Mutating an antibody Fv against a bacterial 3-oxoacyl-ACP synthase

The target is a bacterial 3-oxoacyl-ACP synthase, or one domain of it: MTLPKFLLADNSNFPEDIFVLHTEFPRFVINLKDDEIEWFEDLTGEKEEDIATELADLMDKAGAFYDEEIKQYE

The starting Fv, numbered sequentially along each chain, is: VH: EVQLQQSGAELARPGASVKLSCKASGYVMFFGPIQWVKQRPGQGLEWIGAIRFRRGKPRYIQNFKGKATLTADKSSSTAYMQLSSLASEDSAVYYCARKNILQPTNNIDYWGQGTSVTVSS VL: DIVMTQSPASLSMAIGEKVTIRCITSTDMIGILNWYQQKPGEPPKLLISEESNKHPGVPSRFSSSGYGTDFVFTIENMLSEDVADYYCLQYQKGDHTFGGGTKLEIK

Folding the sequences together gives this model.
Amino acid sequence: MTLPKFLLADNSNFPEDIFVLHTEFPRFVINLKDDEIEWFEDLTGEKEEDIATELADLMDKAGAFYDEEIKQYE
Amino acid sequence: EVQLQQSGAELARPGASVKLSCKASGYVMFFGPIQWVKQRPGQGLEWIGAIRFRRGKPRYIQNFKGKATLTADKSSSTAYMQLSSLASEDSAVYYCARKNILQPTNNIDYWGQGTSVTVSS
Amino acid sequence: DIVMTQSPASLSMAIGEKVTIRCITSTDMIGILNWYQQKPGEPPKLLISEESNKHPGVPSRFSSSGYGTDFVFTIENMLSEDVADYYCLQYQKGDHTFGGGTKLEIK
């Protein structure tokens, strides 16, 4: 099965949190409430400087994805 | 190498406001939130809140809502914290800091040198 | 907000003794707390993060453990360079709370 690049995730024990899952490498979930990220990749040996722009772009895209998703509930 | 440079010491009177700055160098401005932490003389650390350069609203712990206002300017790569209605309990060292985004844990790992604020009556 | 109760507030230990510092949280924690060291005039330094992961360069004599609301930081065989203030930190649900701190001194 081919997944969309981003998915909105929810857990009823965390009703105020906004989880967005990135489904392609590097896989992560971000909580848009506080920008906390949990990785599903082993990034040992990577340097922040080398991947900074790409990661920042992915985080911004996760936020944009959420913004588009919530428009259907307005 | 200094990744977060904070502004110099502030001396203020009660009731005034001060605006502290935290300049992020290099790639740091592309990442997530700048954290702000208060430490009164001889006392512990208090997390104030966080703000991101690229996107998002500032977050505050309840005790600092209305006291602290966090802003960020992408063009200067600088985060700011304004403290309003200064009182003696606001005399402290204020740190800006950030998390290492590549670690498997979300830990505050990079700290500025701190800015001393003294409120004298 | 989550309340962190750190104890003791101060502790005097002899070289070579075991140091134990405790943090109790007001709510159940999913993970383990972060532990910081701060020397006078310096910003805090991360020592141990979740799952007892040590920051690079942290000596093996430092460790942490805990479950639920009860967390412990340990220094085996205290050295003079361990004189500092120590803090626990939680960051569950995006709210960050430090413990009140423990001043560690040589007896």

All structures and effects described here are computed predictions, plausible but unmeasured.

The first mutant is H:Ile101Pro/H:Leu102Pro, in CDR-H3 (H: and L: mark the antibody's heavy and light chains; target residues have no prefix). H:Ile101 touches Ile37 and makes backbone hydrogen bonds to Trp39 and Glu48, while H:Leu102 rests against Glu46, Lys47, Glu48 and Ile51. The predicted verdict on this pair is greatly reduced binding. No reliable complex emerges, perhaps because proline restricts the loop and cannot donate a backbone hydrogen bond.

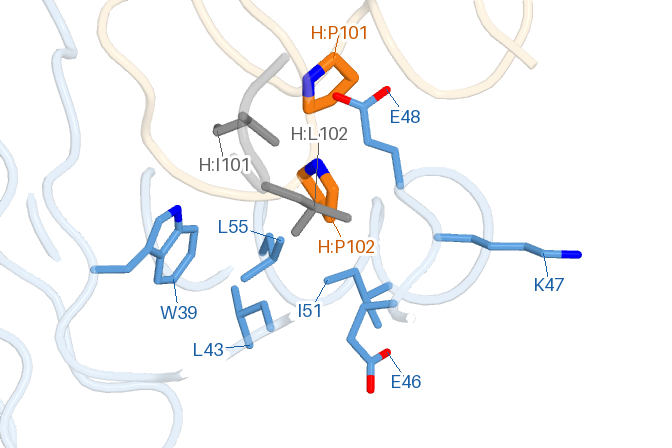
H:Ile101Pro/H:Leu102Pro is overlaid on the parent's pose near Trp39, Glu48 and Ile51, with old side chains gray, new ones orange and target residues blue. Dashes in these pictures mark polar contacts in a single prediction; the discussion ignores those that don't recur across predictions.

H:Ile101Thr/H:Leu102Ala/L:His96Asn changes the same two residues, plus a CDR-L3 histidine without stable target contact. Following these mutations, modelled binding is sharply reduced. The antibody again cannot be placed with confidence, suggesting that the loop needs more hydrophobic bulk than threonine and alanine offer, though the light-chain mutation may contribute.

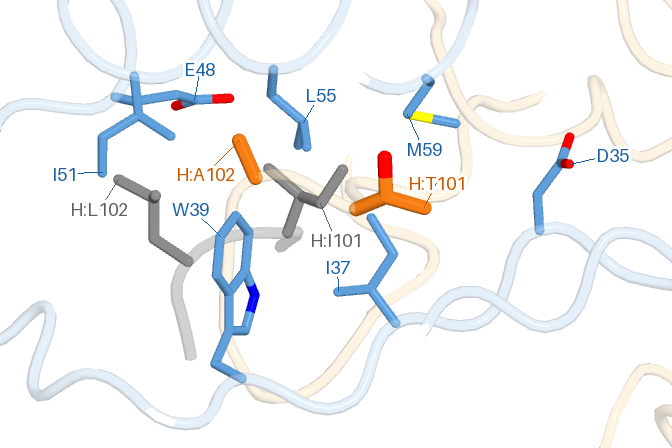
H:Ile101Thr/H:Leu102Ala is shown with Ile37, Trp39, Ile51 and Leu55.

H:Phe31Trp/H:Leu102Val shortens that leucine and enlarges a CDR-H1 ring lying against Glu48, Ala52 and Leu55 on the target's helix. Seemingly, this mutant's predicted affinity is about the same as the parent's, and the starting design stays. H:Trp31 only grazes Glu48, but H:Val102 contacts it and forms a backbone hydrogen bond with it, while H:Gln103 gains contact with Trp39. Gains and losses may cancel.

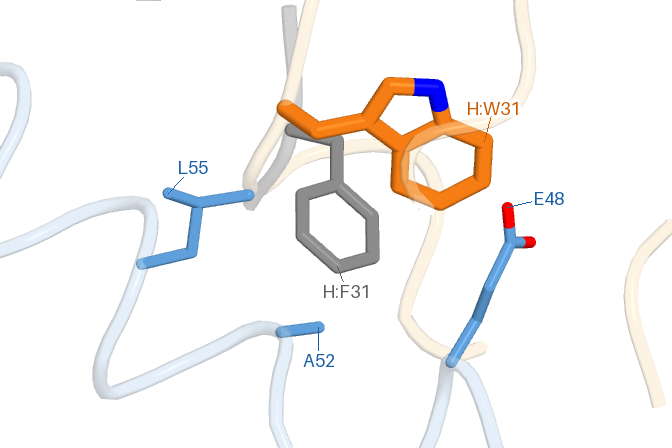
H:Phe31Trp is shown with Glu48, Ala52 and Leu55.

H:Arg54Asn/L:Lys93Arg replaces a CDR-H2 arginine salt-bridged to Asp60 and a CDR-L3 lysine with no regular partner. Once both are in the sequence, affinity is expected to be higher, and this mutant becomes the parent. H:Asn54 sits against Asp60 and hydrogen-bonds to it, while L:Arg93 remains free. H:Arg52 reaches Met59 and H:Gln103 engages Trp39 and the Leu43 backbone, although H:Ile101 leaves Glu48. A short polar side chain may fit this part of the helix better, but neither mutation is tested alone.

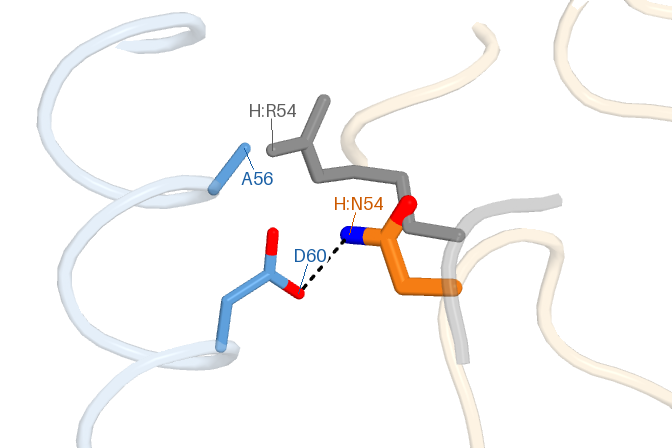
H:Arg54Asn is shown with Ala56 and Asp60.

In H:Phe31Ile/H:Lys99Arg/H:Thr105Arg, the outgoing phenylalanine touches Glu48 and Ala52, the lysine forms a salt bridge with Glu36, and the threonine skims the strand from Ile37 to Trp39. The computed verdict is much weaker binding. H:Ile31 keeps both contacts and H:Arg105 pairs with Glu38, but H:Arg99 loses Glu36 and H:Gln103 leaves Trp39. Along this acidic strand, the placement of positive charge probably matters more than its amount.

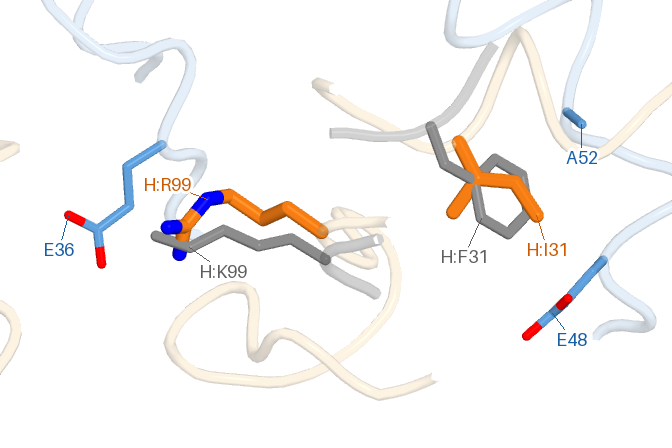
H:Phe31Ile/H:Lys99Arg is shown with Glu36, Glu48 and Ala52.

H:Arg98Asp/H:Leu102Val alters an arginine paired with Glu48 and the leucine nestled among Leu43, Glu46, Lys47, Glu48 and Ile51. Following these mutations, predicted binding is greatly reduced, with no dependable bound structure. Aspartate could repel Glu48, and the valine was tolerated in an earlier combination, so the charge reversal is the likelier cause.

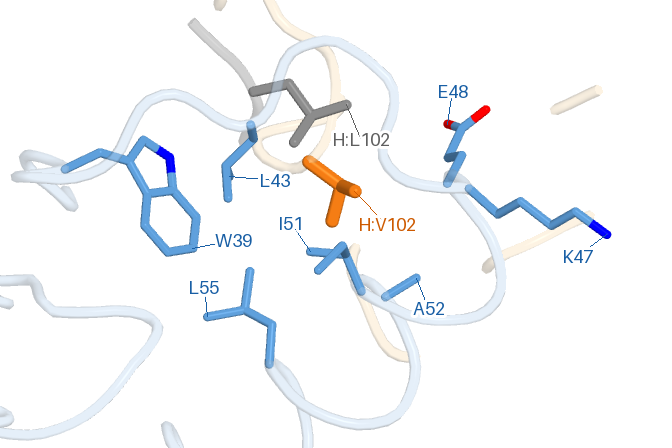
H:Leu102Val is shown with Leu43, Lys47, Glu48 and Ile51.

H:Arg59Leu/H:Leu102Tyr/H:Asn106Ile changes that leucine again, along with an arginine touching Asp34 and the like-charged Lys33, and an asparagine that contacts Glu36 and hydrogen-bonds to Glu38 and the Ile37 backbone. Seemingly, modelled affinity is far lower than the parent's. H:Leu59 retains Asp34, and H:Tyr102 lies against Leu43 and Ile51, with hydrogen bonds to Trp39 and Leu43. H:Ile106 finds no lasting contact. Its side chain cannot hydrogen-bond to the strand, which plausibly outweighs any relief of repulsion at Lys33.

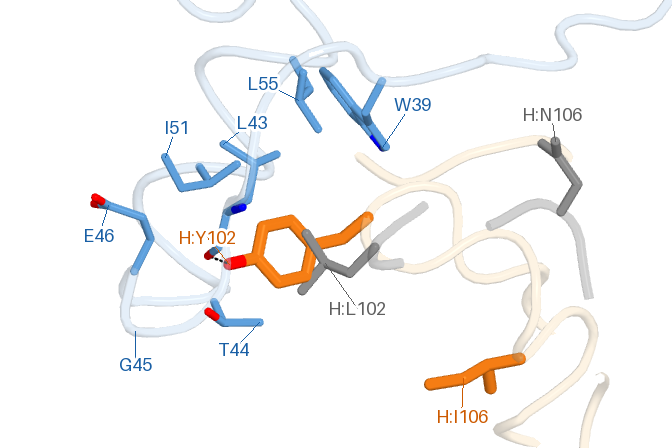
H:Leu102Tyr/H:Asn106Ile is shown with Trp39, Leu43 and Ile51.

H:Phe30Ser/H:Gln103Val replaces a ring covering Ala52 and Ala56 and a glutamine that touches Trp39 and hydrogen-bonds to the backbones of Glu41 and Leu43. Once these mutations are in place, affinity is predicted to be much lower. H:Ser30 reaches only Ala52, H:Val103 disengages, and H:Leu102 loses Leu43 and Glu46. Alanines leave a shallow nonpolar patch on a helix, which a ring probably covers better than serine, though the CDR-H3 losses may also matter.

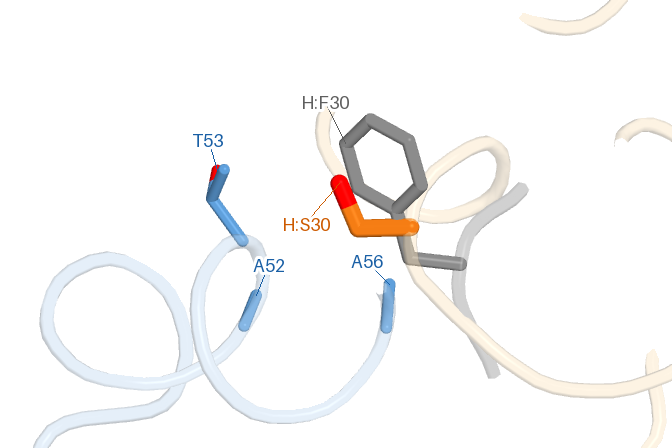
H:Phe30Ser is shown with Ala52, Thr53 and Ala56.

In H:Phe31Val/H:Arg55Asn/H:Ile101Leu, the old phenylalanine contacts Glu48 and Ala52, the arginine touches Gly63 and pairs with Asp67, and the isoleucine meets Leu55 while its backbone bonds to Trp39. The predicted verdict is improved binding, and all three mutations are carried forward. H:Leu101 keeps the backbone bond and reaches Ile37 and Met59, whereas H:Val31 and H:Asn55 merely brush the target. H:Arg52 shifts from Asp35 to a salt bridge with Asp60, and L:Arg93 pairs with Asp17. Leucine, branching farther from the backbone, may better fill the hydrophobic space between strand and helix, but its contribution is not isolated.

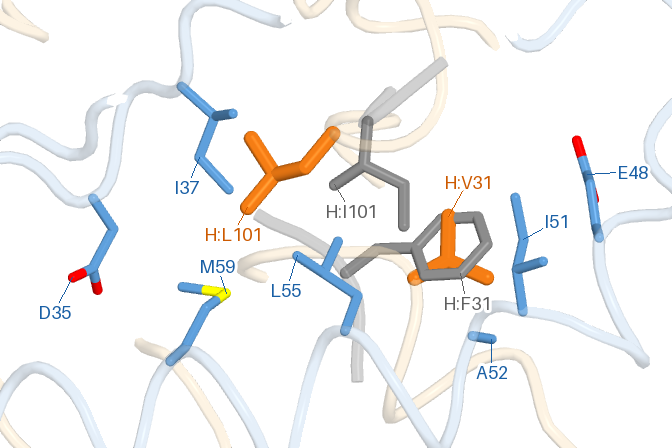
H:Phe31Val/H:Ile101Leu is shown with Ile37, Ala52, Leu55 and Met59.

H:Gln103Ser/H:Thr105Ser trims two CDR-H3 residues: the glutamine now only grazes Trp39, and the threonine has no consistent contact. Following these mutations, computed binding is enhanced, making this mutant the parent. The serines engage the target no more than their predecessors, although H:Asn106 now rests against Ile37. Smaller side chains may help the loop settle, but the contacts explain little of the gain.

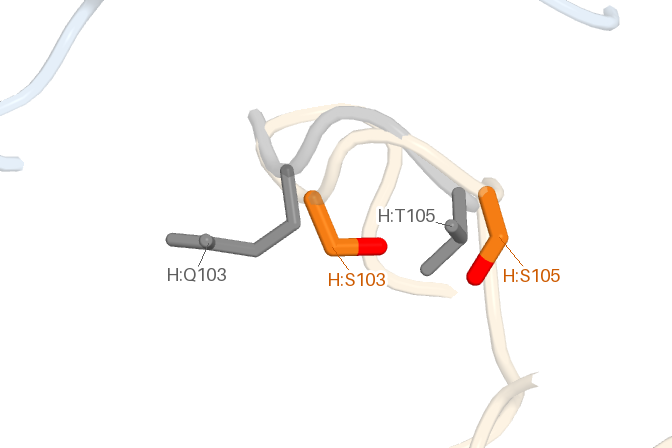
H:Gln103Ser/H:Thr105Ser is shown with no target residue near enough to draw.

H:Phe30Trp/H:Pro33Tyr enlarges the ring spanning Ala52, Thr53 and Ala56 and replaces a proline lightly touching Asp35. Seemingly, the mutant's predicted affinity is far below the parent's. H:Tyr33 gains a hydrogen bond to Asp35, but H:Trp30 only skims the helix, and H:Tyr27 loses Glu48 and Glu49. Extra bulk, or the loss of proline's rigidity, may displace CDR-H1.

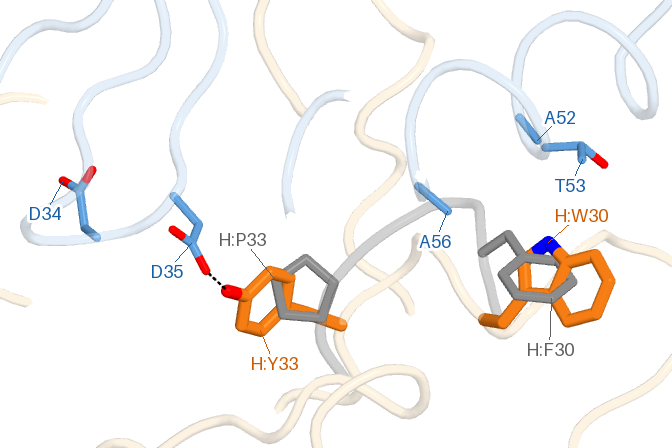
H:Phe30Trp/H:Pro33Tyr is shown with Asp35, Ala52, Thr53 and Ala56.

H:Arg52Lys/L:Arg93His exchanges two arginines, the first touching Met59 and paired with Asp60, the second paired with Asp17. Once both mutations are in the sequence, expected affinity is much lower. H:Lys52 turns to Asp35 instead, and the shorter, mostly neutral L:His93 loses Asp17. Arginine's reach and broad charged tip likely suit both of the parent's salt bridges.

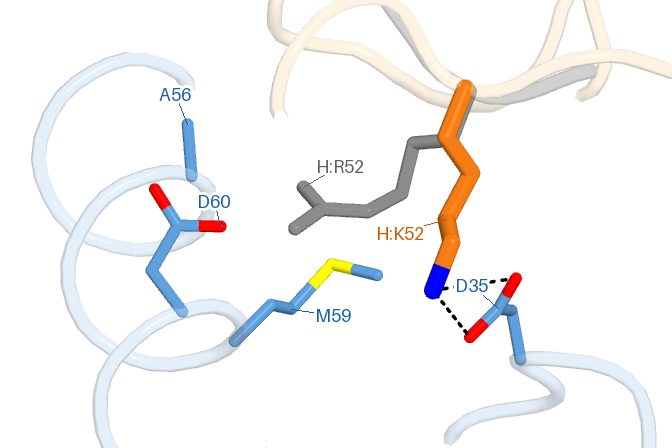
H:Arg52Lys is shown with Asp35, Met59 and Asp60.

H:Pro33Asn/L:Tyr91Phe changes the proline near Asp35 and a CDR-L3 tyrosine lying against Glu36. The modelled verdict is greatly reduced binding. H:Asn33 scarcely reaches Asp34 and Asp35, and L:Phe91 only brushes Glu36. The bond from H:Tyr27 to Glu48 disappears, as does the contact between H:Leu101 and Leu55. Proline may hold CDR-H1 in shape, and tyrosine's hydroxyl may suit its acidic neighbor; either loss could be responsible.

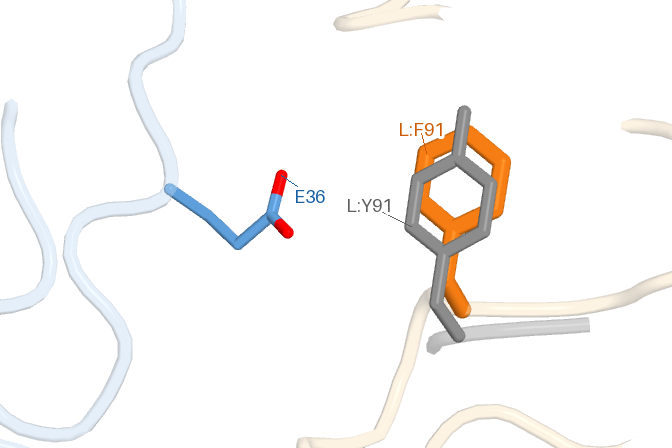
L:Tyr91Phe is shown with Glu36.

H:Phe53Ala/L:Tyr91Phe combines the same tyrosine mutation with removal of a CDR-H2 ring that has no persistent target contact. Following this pair, predicted binding is sharply reduced. H:Ala53 stays off the target and L:Phe91 keeps Glu36, so their own contacts do not explain the drop. However, H:Tyr27 loses Glu48 and Glu49 as H:Val28 and H:Val31 move onto the helix. H:Phe53 might brace the neighboring loop, though the missing hydroxyl remains a suspect too.

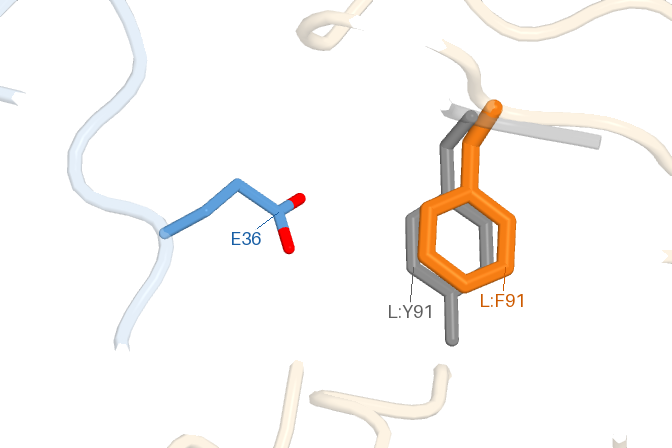
L:Tyr91Phe is shown beside Glu36 in this mutant.

H:Arg52Ser/H:Pro104Leu replaces the arginine on Met59 and Asp60 and a CDR-H3 proline grazing Ile37. Seemingly, computed affinity is much lower than the parent's. H:Ser52 hardly reaches Asp35, H:Leu104 has no stable partner, and H:Asn54 also releases Asp60, although H:Arg98 regains its salt bridge with Glu48. Serine, like lysine, fails to hold Met59 and Asp60, which suggests a need for arginine, though both mutants carry a second mutation.

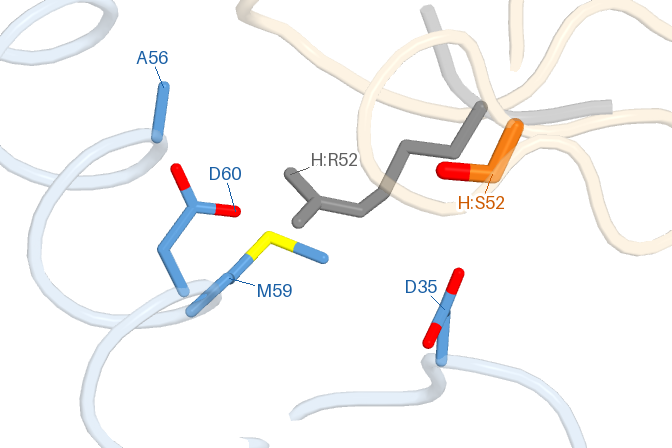
H:Arg52Ser is shown with Asp35, Met59 and Asp60.

The best design carries H:Phe31Val/H:Arg54Asn/H:Arg55Asn/H:Ile101Leu/H:Gln103Ser/H:Thr105Ser/L:Lys93Arg and has a confidently modelled interface. It is predicted to bind far better than the starting Fv, and its sequence is: VH: EVQLQQSGAELARPGASVKLSCKASGYVMFVGPIQWVKQRPGQGLEWIGAIRFNNGKPRYIQNFKGKATLTADKSSSTAYMQLSSLASEDSAVYYCARKNLLSPSNNIDYWGQGTSVTVSS VL: DIVMTQSPASLSMAIGEKVTIRCITSTDMIGILNWYQQKPGEPPKLLISEESNKHPGVPSRFSSSGYGTDFVFTIENMLSEDVADYYCLQYQRGDHTFGGGTKLEIK

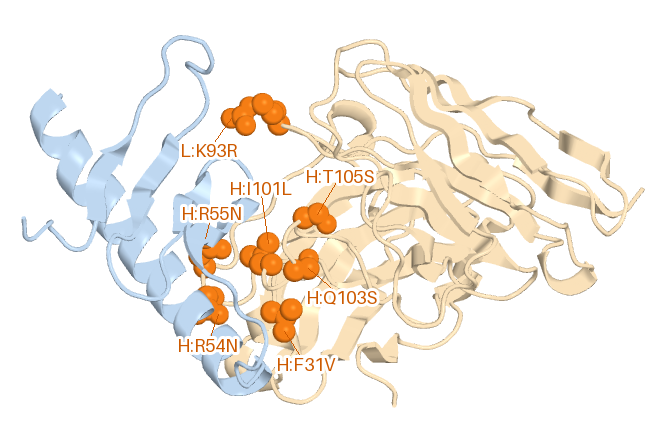
The whole final complex shows the target in pale blue, the antibody in pale orange and the mutated side chains as orange spheres.

Against this target, the predictions favor a hydrophobic center surrounded by well-placed polar partners. H:Leu101 contacts Ile37, Leu55 and Met59 while its backbone bonds to Trp39, and H:Leu102 covers Glu48, Ile51 and Ala52. Aromatic side chains line the helix, with H:Phe30 over Ala52, Thr53 and Ala56, and H:Tyr27 against Glu48 and Glu49. Around them, acidic residues take basic or polar partners: H:Arg52 and H:Asn54 at Asp60, H:Lys99 and L:Tyr91 at Glu36, H:Arg59 against Asp34, and L:Arg93 at Asp17. H:Asn106 supplies a hydrogen bond to the Ile37 backbone, while small residues suffice at H:31, H:103 and H:105.

The predictions disfavor prolines or small side chains at H:101 and H:102 together, an acid at H:98, a hydrophobic residue at H:106, and serine or tryptophan at H:30. They also caution against replacing H:Pro33, H:Phe53 or H:Pro104 just because these touch little, and against assuming that lysine and arginine, or tyrosine and phenylalanine, are interchangeable. Because every mutant combines mutations, each preference for a single position remains an inference.